# Mutating a nanobody against a DUF423-domain protein

The target is a DUF423-domain-containing protein from Fungi incertae sedis; the family name marks a domain of unknown function. The binder is a nanobody of 121 residues. No one has measured binding here: the structures and the effects of the mutations all come out of a predictive model.

Target sequence: MDLSKVPAWRYGCILGASGVFLGAYGAHGLAKLVNNDAVKLANWRTAYQFQFFAALTLLAIGLGHEKLRRPQLASNLVLAGAIGFSGSIYALTLKPKLGRYIGPVTPLGGLSMAAGFLTMLL

Starting nanobody: QVQLQESGGGLVQPGGSLRLSCAASGRILITLSGSWFRQAPGKEREFVATAYTLGGLLFYADSVQGRFTVSRDNAKNTVYLQMNSLKPEDTAVYYCAIFAADSGDHLGLYWGQGTQVTVSS

Folding the sequences together gives this model.
Amino acid sequence: MDLSKVPAWRYGCILGASGVFLGAYGAHGLAKLVNNDAVKLANWRTAYQFQFFAALTLLAIGLGHEKLRRPQLASNLVLAGAIGFSGSIYALTLKPKLGRYIGPVTPLGGLSMAAGFLTMLL
Amino acid sequence: QVQLQESGGGLVQPGGSLRLSCAASGRILITLSGSWFRQAPGKEREFVATAYTLGGLLFYADSVQGRFTVSRDNAKNTVYLQMNSLKPEDTAVYYCAIFAADSGDHLGLYWGQGTQVTVSS
Repeated sequence: MDLSKVPAWRYGCILGASGVFLGAYGAHGLAKLVNNDAVKLANWRTAYQFQFFAALTLLAIGLGHEKLRRPQLASNLVLAGAIGFSGSIYALTLKPKLGRYIGPVTPLGGLSMAAGFLTMLL
Repeated sequence: QVQLQESGGGLVQPGGSLRLSCAASGRILITLSGSWFRQAPGKEREFVATAYTLGGLLFYADSVQGRFTVSRDNAKNTVYLQMNSLKPEDTAVYYCAIFAADSGDHLGLYWGQGTQVTVSS
């Protein structure tokens, strides 16, 4: 079966690859931009770590979708959650003023990821 | 029915320190984030700091980076702002905002009434 046509597999590959590039930026470009601010570097690391966790989960959903009752719901919740959680952290790290507007997005993204995992249990 | 009680504001000399507290009460299942904003006379409300529950994430406005520390006590549903090396420019009303889930499945962003911080000789 051609996994490249399975949506969850495609999402996992995209998030995984982009996570590697964002992690590399965090180690080099970001450190200079934020003058080695430990808090900002730690936040960025958390963001790409959770992005990578989501990527691996999406790959697993792609491989095992026939054994899941709601594989599309699980993958959508994990994907949307990772975009919301990790994406907002990247944005807030680069432009802290956005905290005025997108503060709730990060915890809602985390909740969406958690819901995606729980969907696979049910 | 979630209510916030801010405390710890007051008058302090430049270079001094204050610790603000924001205690949330009511039927809270979990606090997801705690934030601080401030508004100086004649200016718009500005972001100061946020602490998120997941991942231990902390964000600060550039103007307070290195001088202020935001923290949380999840057991007490309380958010703190430790303000060190205070400057006259930090004079403002400080507002707490807490994003929380109550026990009735309600997600909400709750605001405090504000506490005055005045930095002056």

Residues are numbered sequentially along each chain as shown, not by an antibody scheme.

The modelled site is mostly helical. Its middle is greasy, with F50, F85, I89 and L92 of the target, and a second nonpolar patch runs through P104, P107, L108 and L111. Around these lie polar and charged residues: D37, K40, N43 and R100.

In the starting pose, the nanobody's CDR2 covers the greasy middle with L54, L57 and F59, while the L58 backbone hydrogen-bonds to target N43. Y52, also in CDR2, sits against target G103, T106 and P107, and its side chain hydrogen-bonds to the G103 backbone. L32 in CDR1 and F99 and L107 in CDR3 cover the second patch. At the edges, framework residues E44 and D62 form salt bridges with target R100 and K40, and Q65 hydrogen-bonds to D37.

Each round mutates the incumbent, the best design so far, and a mutation is kept only if the result is predicted to be better.

## Round 1: L107F

L107F, in CDR3, is expected to make almost no difference, so the incumbent stays. L107 rests against target L111, and F107 does the same. The larger aromatic ring finds no additional partner, which may be why nothing is gained. Elsewhere, L54 loses its contact with target F50.

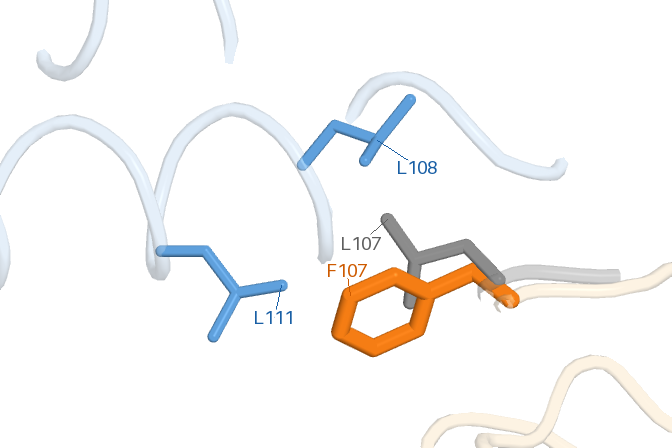
L107F in close-up with target residues L108 and L111; the old side chain is gray, the new one orange and the target's residues blue. Here and below, any dashes link polar atoms that lie close in one sampled model; the description keeps to bonds found in a majority of the models.

## Round 2: L54F

L54F, in CDR2, is also predicted to be neutral, and the incumbent is unchanged. L54 nestles against target F50 and F85, whereas F54 leaves both and only grazes L111. One would expect losing two aromatic neighbors to cost something, so the contacts do not explain the flat result.

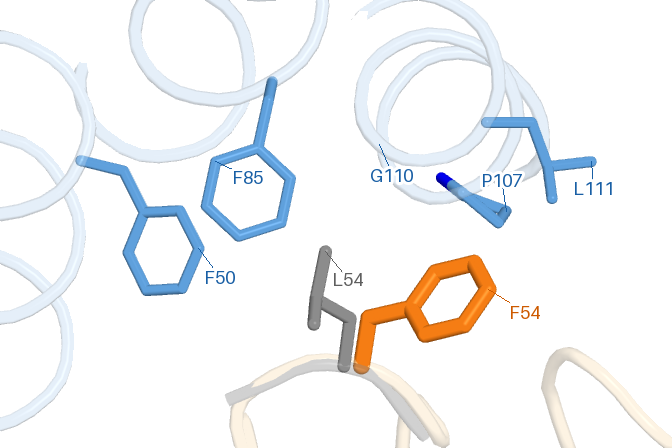
L54F in close-up, with target residues F50, F85, P107, G110 and L111.

## Round 3: L54I and L57P

Together, these two CDR2 mutations give a predicted gain, and both enter the incumbent. I54 keeps the contacts with target F50 and F85 and adds G110. P57 keeps N43 and I89 but gives up T46 and F85. Isoleucine stays nonpolar, which suits this greasy pocket, but the two changes arrive together and the gain cannot be assigned to either.

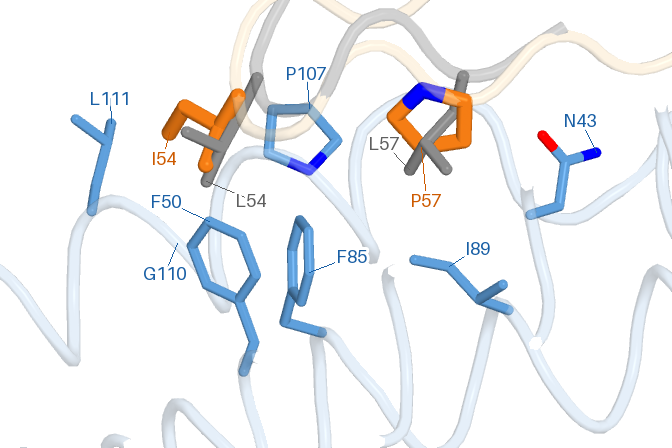
L54I and L57P in close-up, with target residues N43, F50, F85, I89, P107, G110 and L111.

## Round 4: F59I

F59I, near the end of CDR2, is expected to help a great deal, and it joins the incumbent. F59 lies against target N43, I89, L92 and T93. The smaller I59 keeps only L92 and picks up P96, while neighboring Y60 gains a contact with V39. The list of partners at 59 gets shorter, yet the prediction improves sharply; a compact aliphatic side chain probably fits here better than a bulky ring.

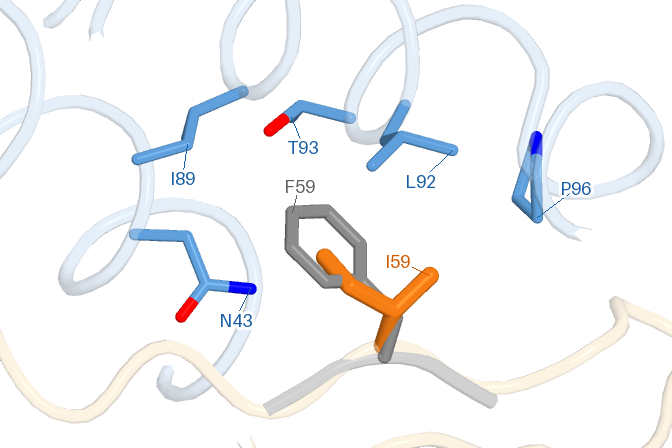
F59I in close-up, with target residues N43, I89, L92, T93 and P96.

## Round 5: L58I

L58I carries a large predicted loss, and the incumbent stands. What L58 contributes is a hydrogen bond from its own backbone to target N43. With I58, the model can no longer place the nanobody with confidence. Leucine and isoleucine are equally greasy, so polarity is not the issue; the different side-chain shape may disturb the local backbone on which that bond depends.

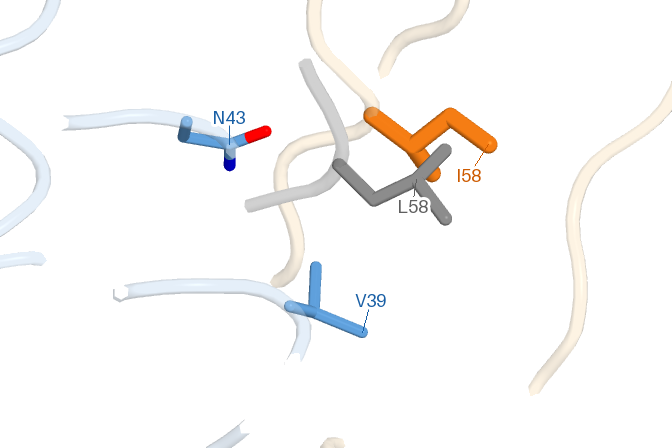
L58I in close-up, with target residues V39 and N43.

## Round 6: L32Y and G55Y

This pair, one mutation in CDR1 and one in CDR2, is expected to hurt badly, and neither is kept. L32 covers target P107 and L111, while G55 lies at the edge of T46, F50 and F85, making only slight contact. The mutant has no reliable pose. Tyrosine is far larger than glycine, so crowding at 55 is a reasonable suspicion, but the round cannot separate it from the change at 32.

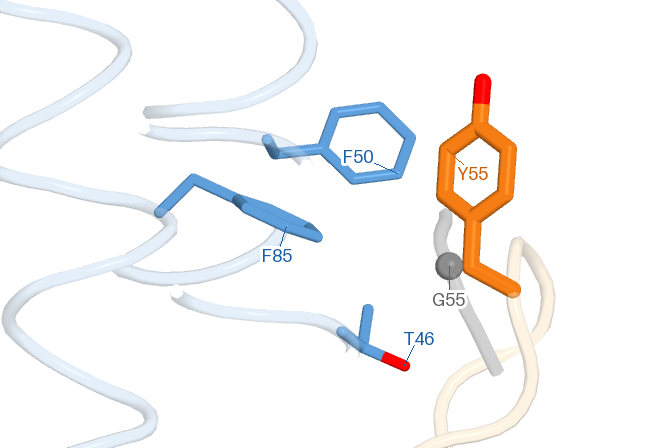
G55Y in close-up, with target residues T46, F50 and F85.

## Round 7: Y52L, I54V and G55R

Three CDR2 mutations together produce another large predicted loss, and the incumbent holds. Y52 now touches target L92, G103, T106 and P107, and its side chain hydrogen-bonds to the G103 backbone. I54 fills the space by F50, F85 and G110, and G55 is still at the margin. None of the replacements settles into a trustworthy position. Leucine cannot make the tyrosine's hydrogen bond, which may contribute, though the blame remains shared among all three.

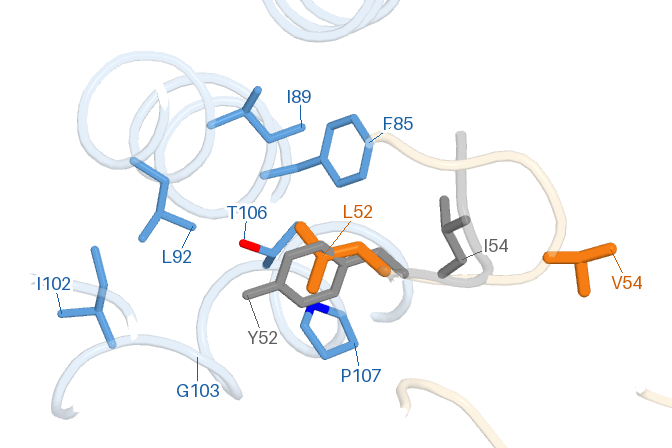
Y52L and I54V in close-up, laid onto the earlier design's pose, with target residues F85, I89, L92, I102, G103, T106 and P107.

## Round 8: I30L, A101L and H106L

These mutations, one in CDR1 and two in CDR3, are predicted to leave binding about where it was, and none is carried forward. I30, A101 and H106 have no stable contact with the target, and neither do their leucine replacements. That fits a flat result. L107 does lose its contact with target L111, at no visible cost.

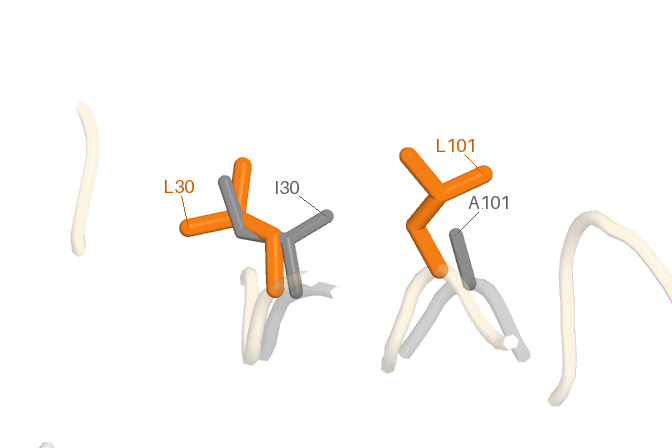
I30L and A101L in close-up; no target residue is close enough to be drawn.

## Round 9: I30L, I54L and I59F

This combination is expected to hurt severely, and the incumbent remains. I30 is away from the target, but I54 sits by F50, F85 and G110, and I59 by L92 and P96. All three replacements lose a dependable placement. I59F brings back the bulky ring that round 4 removed, so a poor fit there is plausible, though I54L changes a contact residue too.

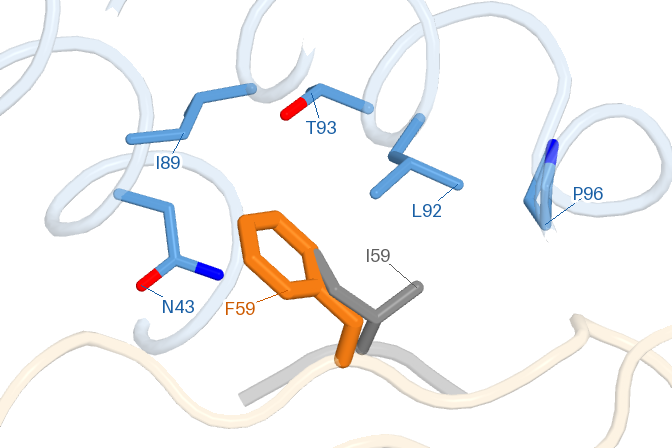
I59F in close-up, with target residues N43, I89, L92, T93 and P96.

## Round 10: Y52H and P57V

The pair gives a plain predicted loss, and the incumbent is kept. H52 retains only target T106, giving up L92, G103, P107 and the hydrogen bond to the G103 backbone. V57 goes the other way: where P57 touches I89, valine reaches N43, T46 and I89. I59 also loses P96. The smaller histidine ring may not cover what tyrosine does, and the extra contacts at 57 do not make up the overall deficit.

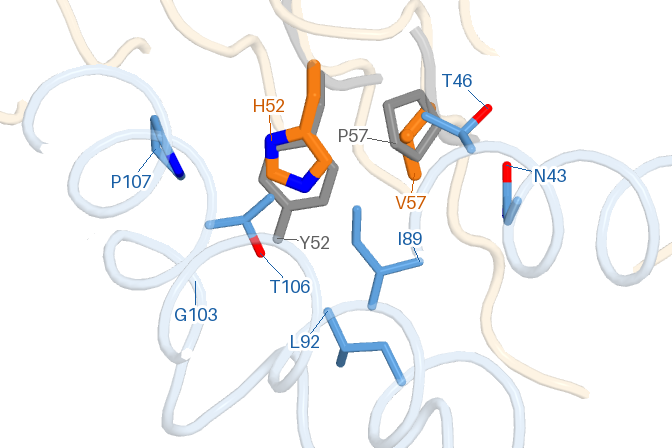
Y52H and P57V in close-up, with target residues N43, T46, I89, L92, G103, T106 and P107.

## Round 11: H106L

On its own, H106L is predicted to change next to nothing, and the incumbent is untouched. Neither H106 nor L106 has a steady partner on the target, so swapping a polar side chain for a greasy one has little to act on.

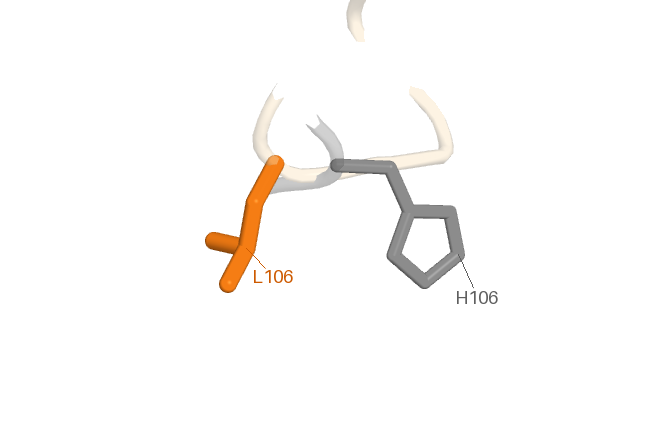
H106L in close-up; no target residue is close enough to be drawn.

## Round 12: P57L, I59F and H106S

A heavy predicted loss follows from this trio, and none of it is kept. L57 gathers target N43, T46, F85 and I89, where P57 has only I89. F59 takes N43, I89 and L92 but drops P96. Residue 106 still touches nothing. Meanwhile I54 loses F50 and Y60 loses V39. The larger side chains at 57 and 59 may push their neighbors out of place, so more local contact does not mean a better interface.

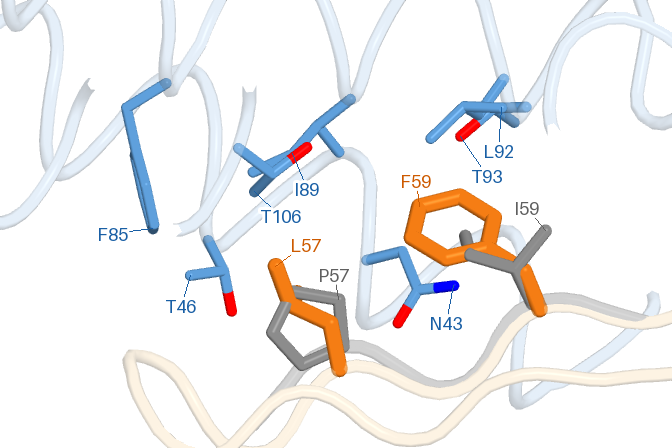
P57L and I59F in close-up, with target residues N43, T46, F85, I89, L92, T93 and T106.

## Round 13: I30L

I30L alone is expected to be neutral, and the incumbent carries on. The position has no lasting contact with the target before or after, and the swap trades one aliphatic side chain for another of the same size.

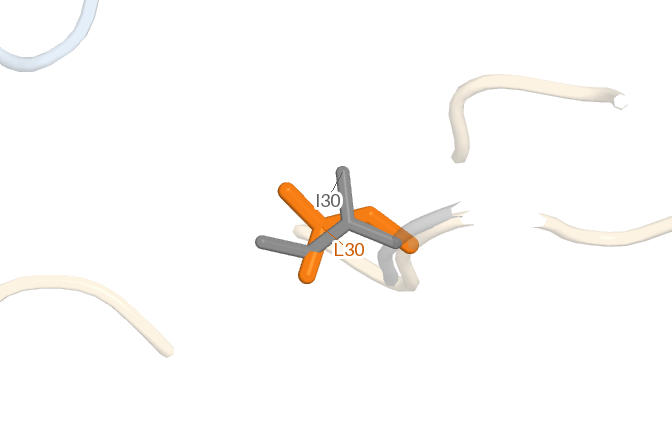
I30L in close-up; no target residue is close enough to be drawn.

## Round 14: G56N, A101L and D105G

These three, one in CDR2 and two in CDR3, bring a predicted gain, and all enter the incumbent. None of the positions has a steady contact with the target in either version, so the contacts offer no explanation. The benefit belongs to the set, with no way to tell which member matters.

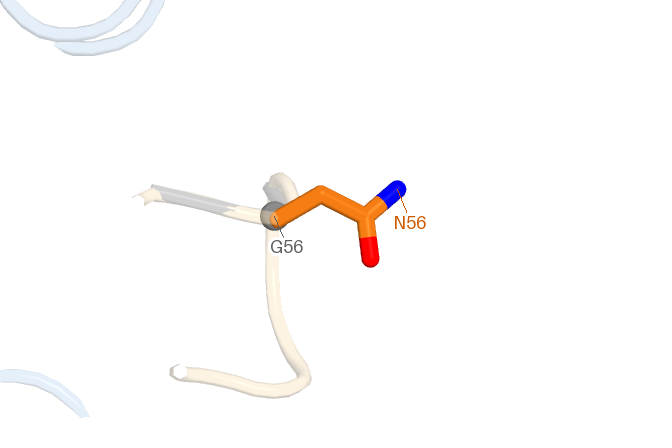
G56N in close-up; no target residue is close enough to be drawn.

## Round 15: I54P

I54P is expected to hurt greatly, and the incumbent stays. P54 still meets target F50 and F85, losing only G110, and L32 even gains L111. The damage shows farther off: E44 loses its salt bridge with target R100, and F47 lets go of G99 and R100. Losing that charge pairing is a likely part of the cost.

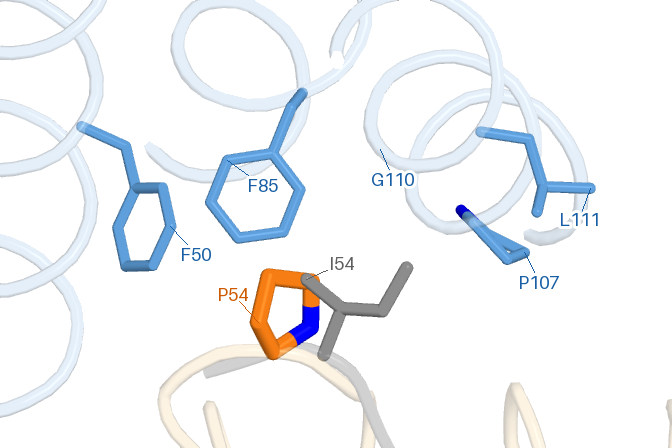
I54P in close-up, with target residues F50, F85, P107, G110 and L111.

## Round 16: G55E, L58Y and L107F

The trio suffers a large predicted loss and is dropped. G55 skirts target T46 and F50, the L58 backbone bonds to N43, and L107 meets L111; no replacement holds a confident position. A charged glutamate beside greasy F50 looks unfavorable, and L58Y alters a sensitive position, but the effects cannot be divided. L107F was neutral alone, though in the starting design.

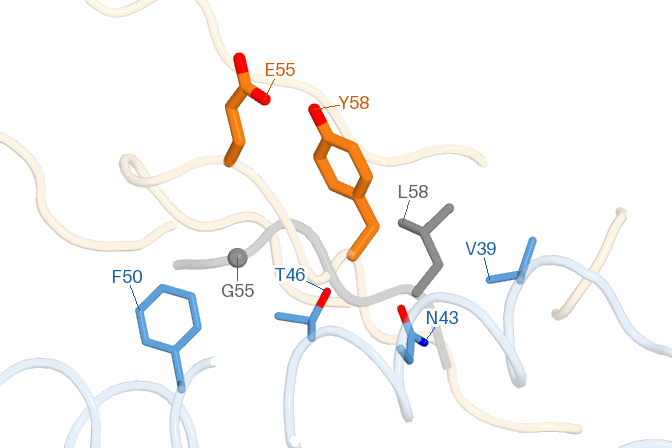
L58Y and G55E in close-up, with target residues V39, N43, T46 and F50.

## Round 17: Y52T

This single mutation brings a severe predicted loss, and the incumbent is retained. T52 keeps only target P107, losing L92, G103, T106 and the hydrogen bond to the G103 backbone. L32 also lets go of P107. Threonine has a hydroxyl too, but it is probably too small to span the surface that tyrosine covers.

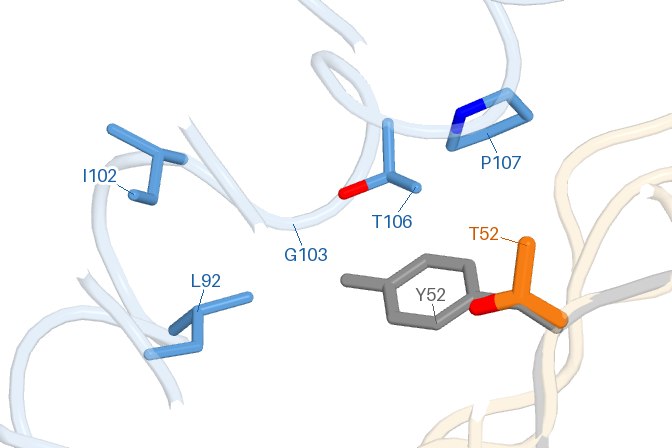
Y52T in close-up, with target residues L92, I102, G103, T106 and P107.

## The final design

The best design is the incumbent from round 14, carrying L54I, G56N, L57P, F59I, A101L and D105G. It is predicted to bind far better than the start, through a confidently modelled interface.

Final nanobody: QVQLQESGGGLVQPGGSLRLSCAASGRILITLSGSWFRQAPGKEREFVATAYTIGNPLIYADSVQGRFTVSRDNAKNTVYLQMNSLKPEDTAVYYCAIFALDSGGHLGLYWGQGTQVTVSS

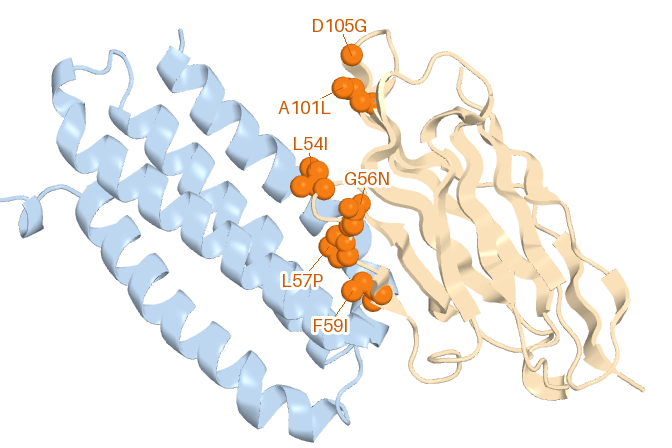
The whole final complex, with the target pale blue, the binder pale orange and the side chains that differ from the start as orange spheres.

## What this target wants from a binder

The predictions favor a compact, nonpolar CDR2 against the target's greasy middle. Position 59 has the clearest lesson: isoleucine, beside L92 and P96, is strongly preferred to phenylalanine. At 54, isoleucine by F50, F85 and G110 works well and proline does not, although the step from leucine to isoleucine was never tested alone. Proline at 57 came in with that step, and larger contact lists from valine or leucine accompanied losses, always alongside other mutations.

Y52 is best left alone. Its large side chain combines broad contact with a hydrogen bond to the G103 backbone; threonine alone is predicted to be costly, and leucine and histidine fared poorly in combinations. L58 also merits keeping, since even isoleucine is expected to disrupt the pose that lets its backbone reach N43. G55 should probably stay small: tyrosine, arginine and glutamate all appeared in strongly losing sets, though never by themselves.

At the rim, the model pairs acidic E44 and D62 with basic R100 and K40, and Q65 with D37. These were never mutated, so keeping them is prudent rather than proven. The same goes for F99 against P104, P107 and L108. Positions 30 and 106 tolerate leucine with little predicted effect, while the shared gain from G56N, A101L and D105G is a reminder that residues away from the target can matter for reasons the contacts do not show.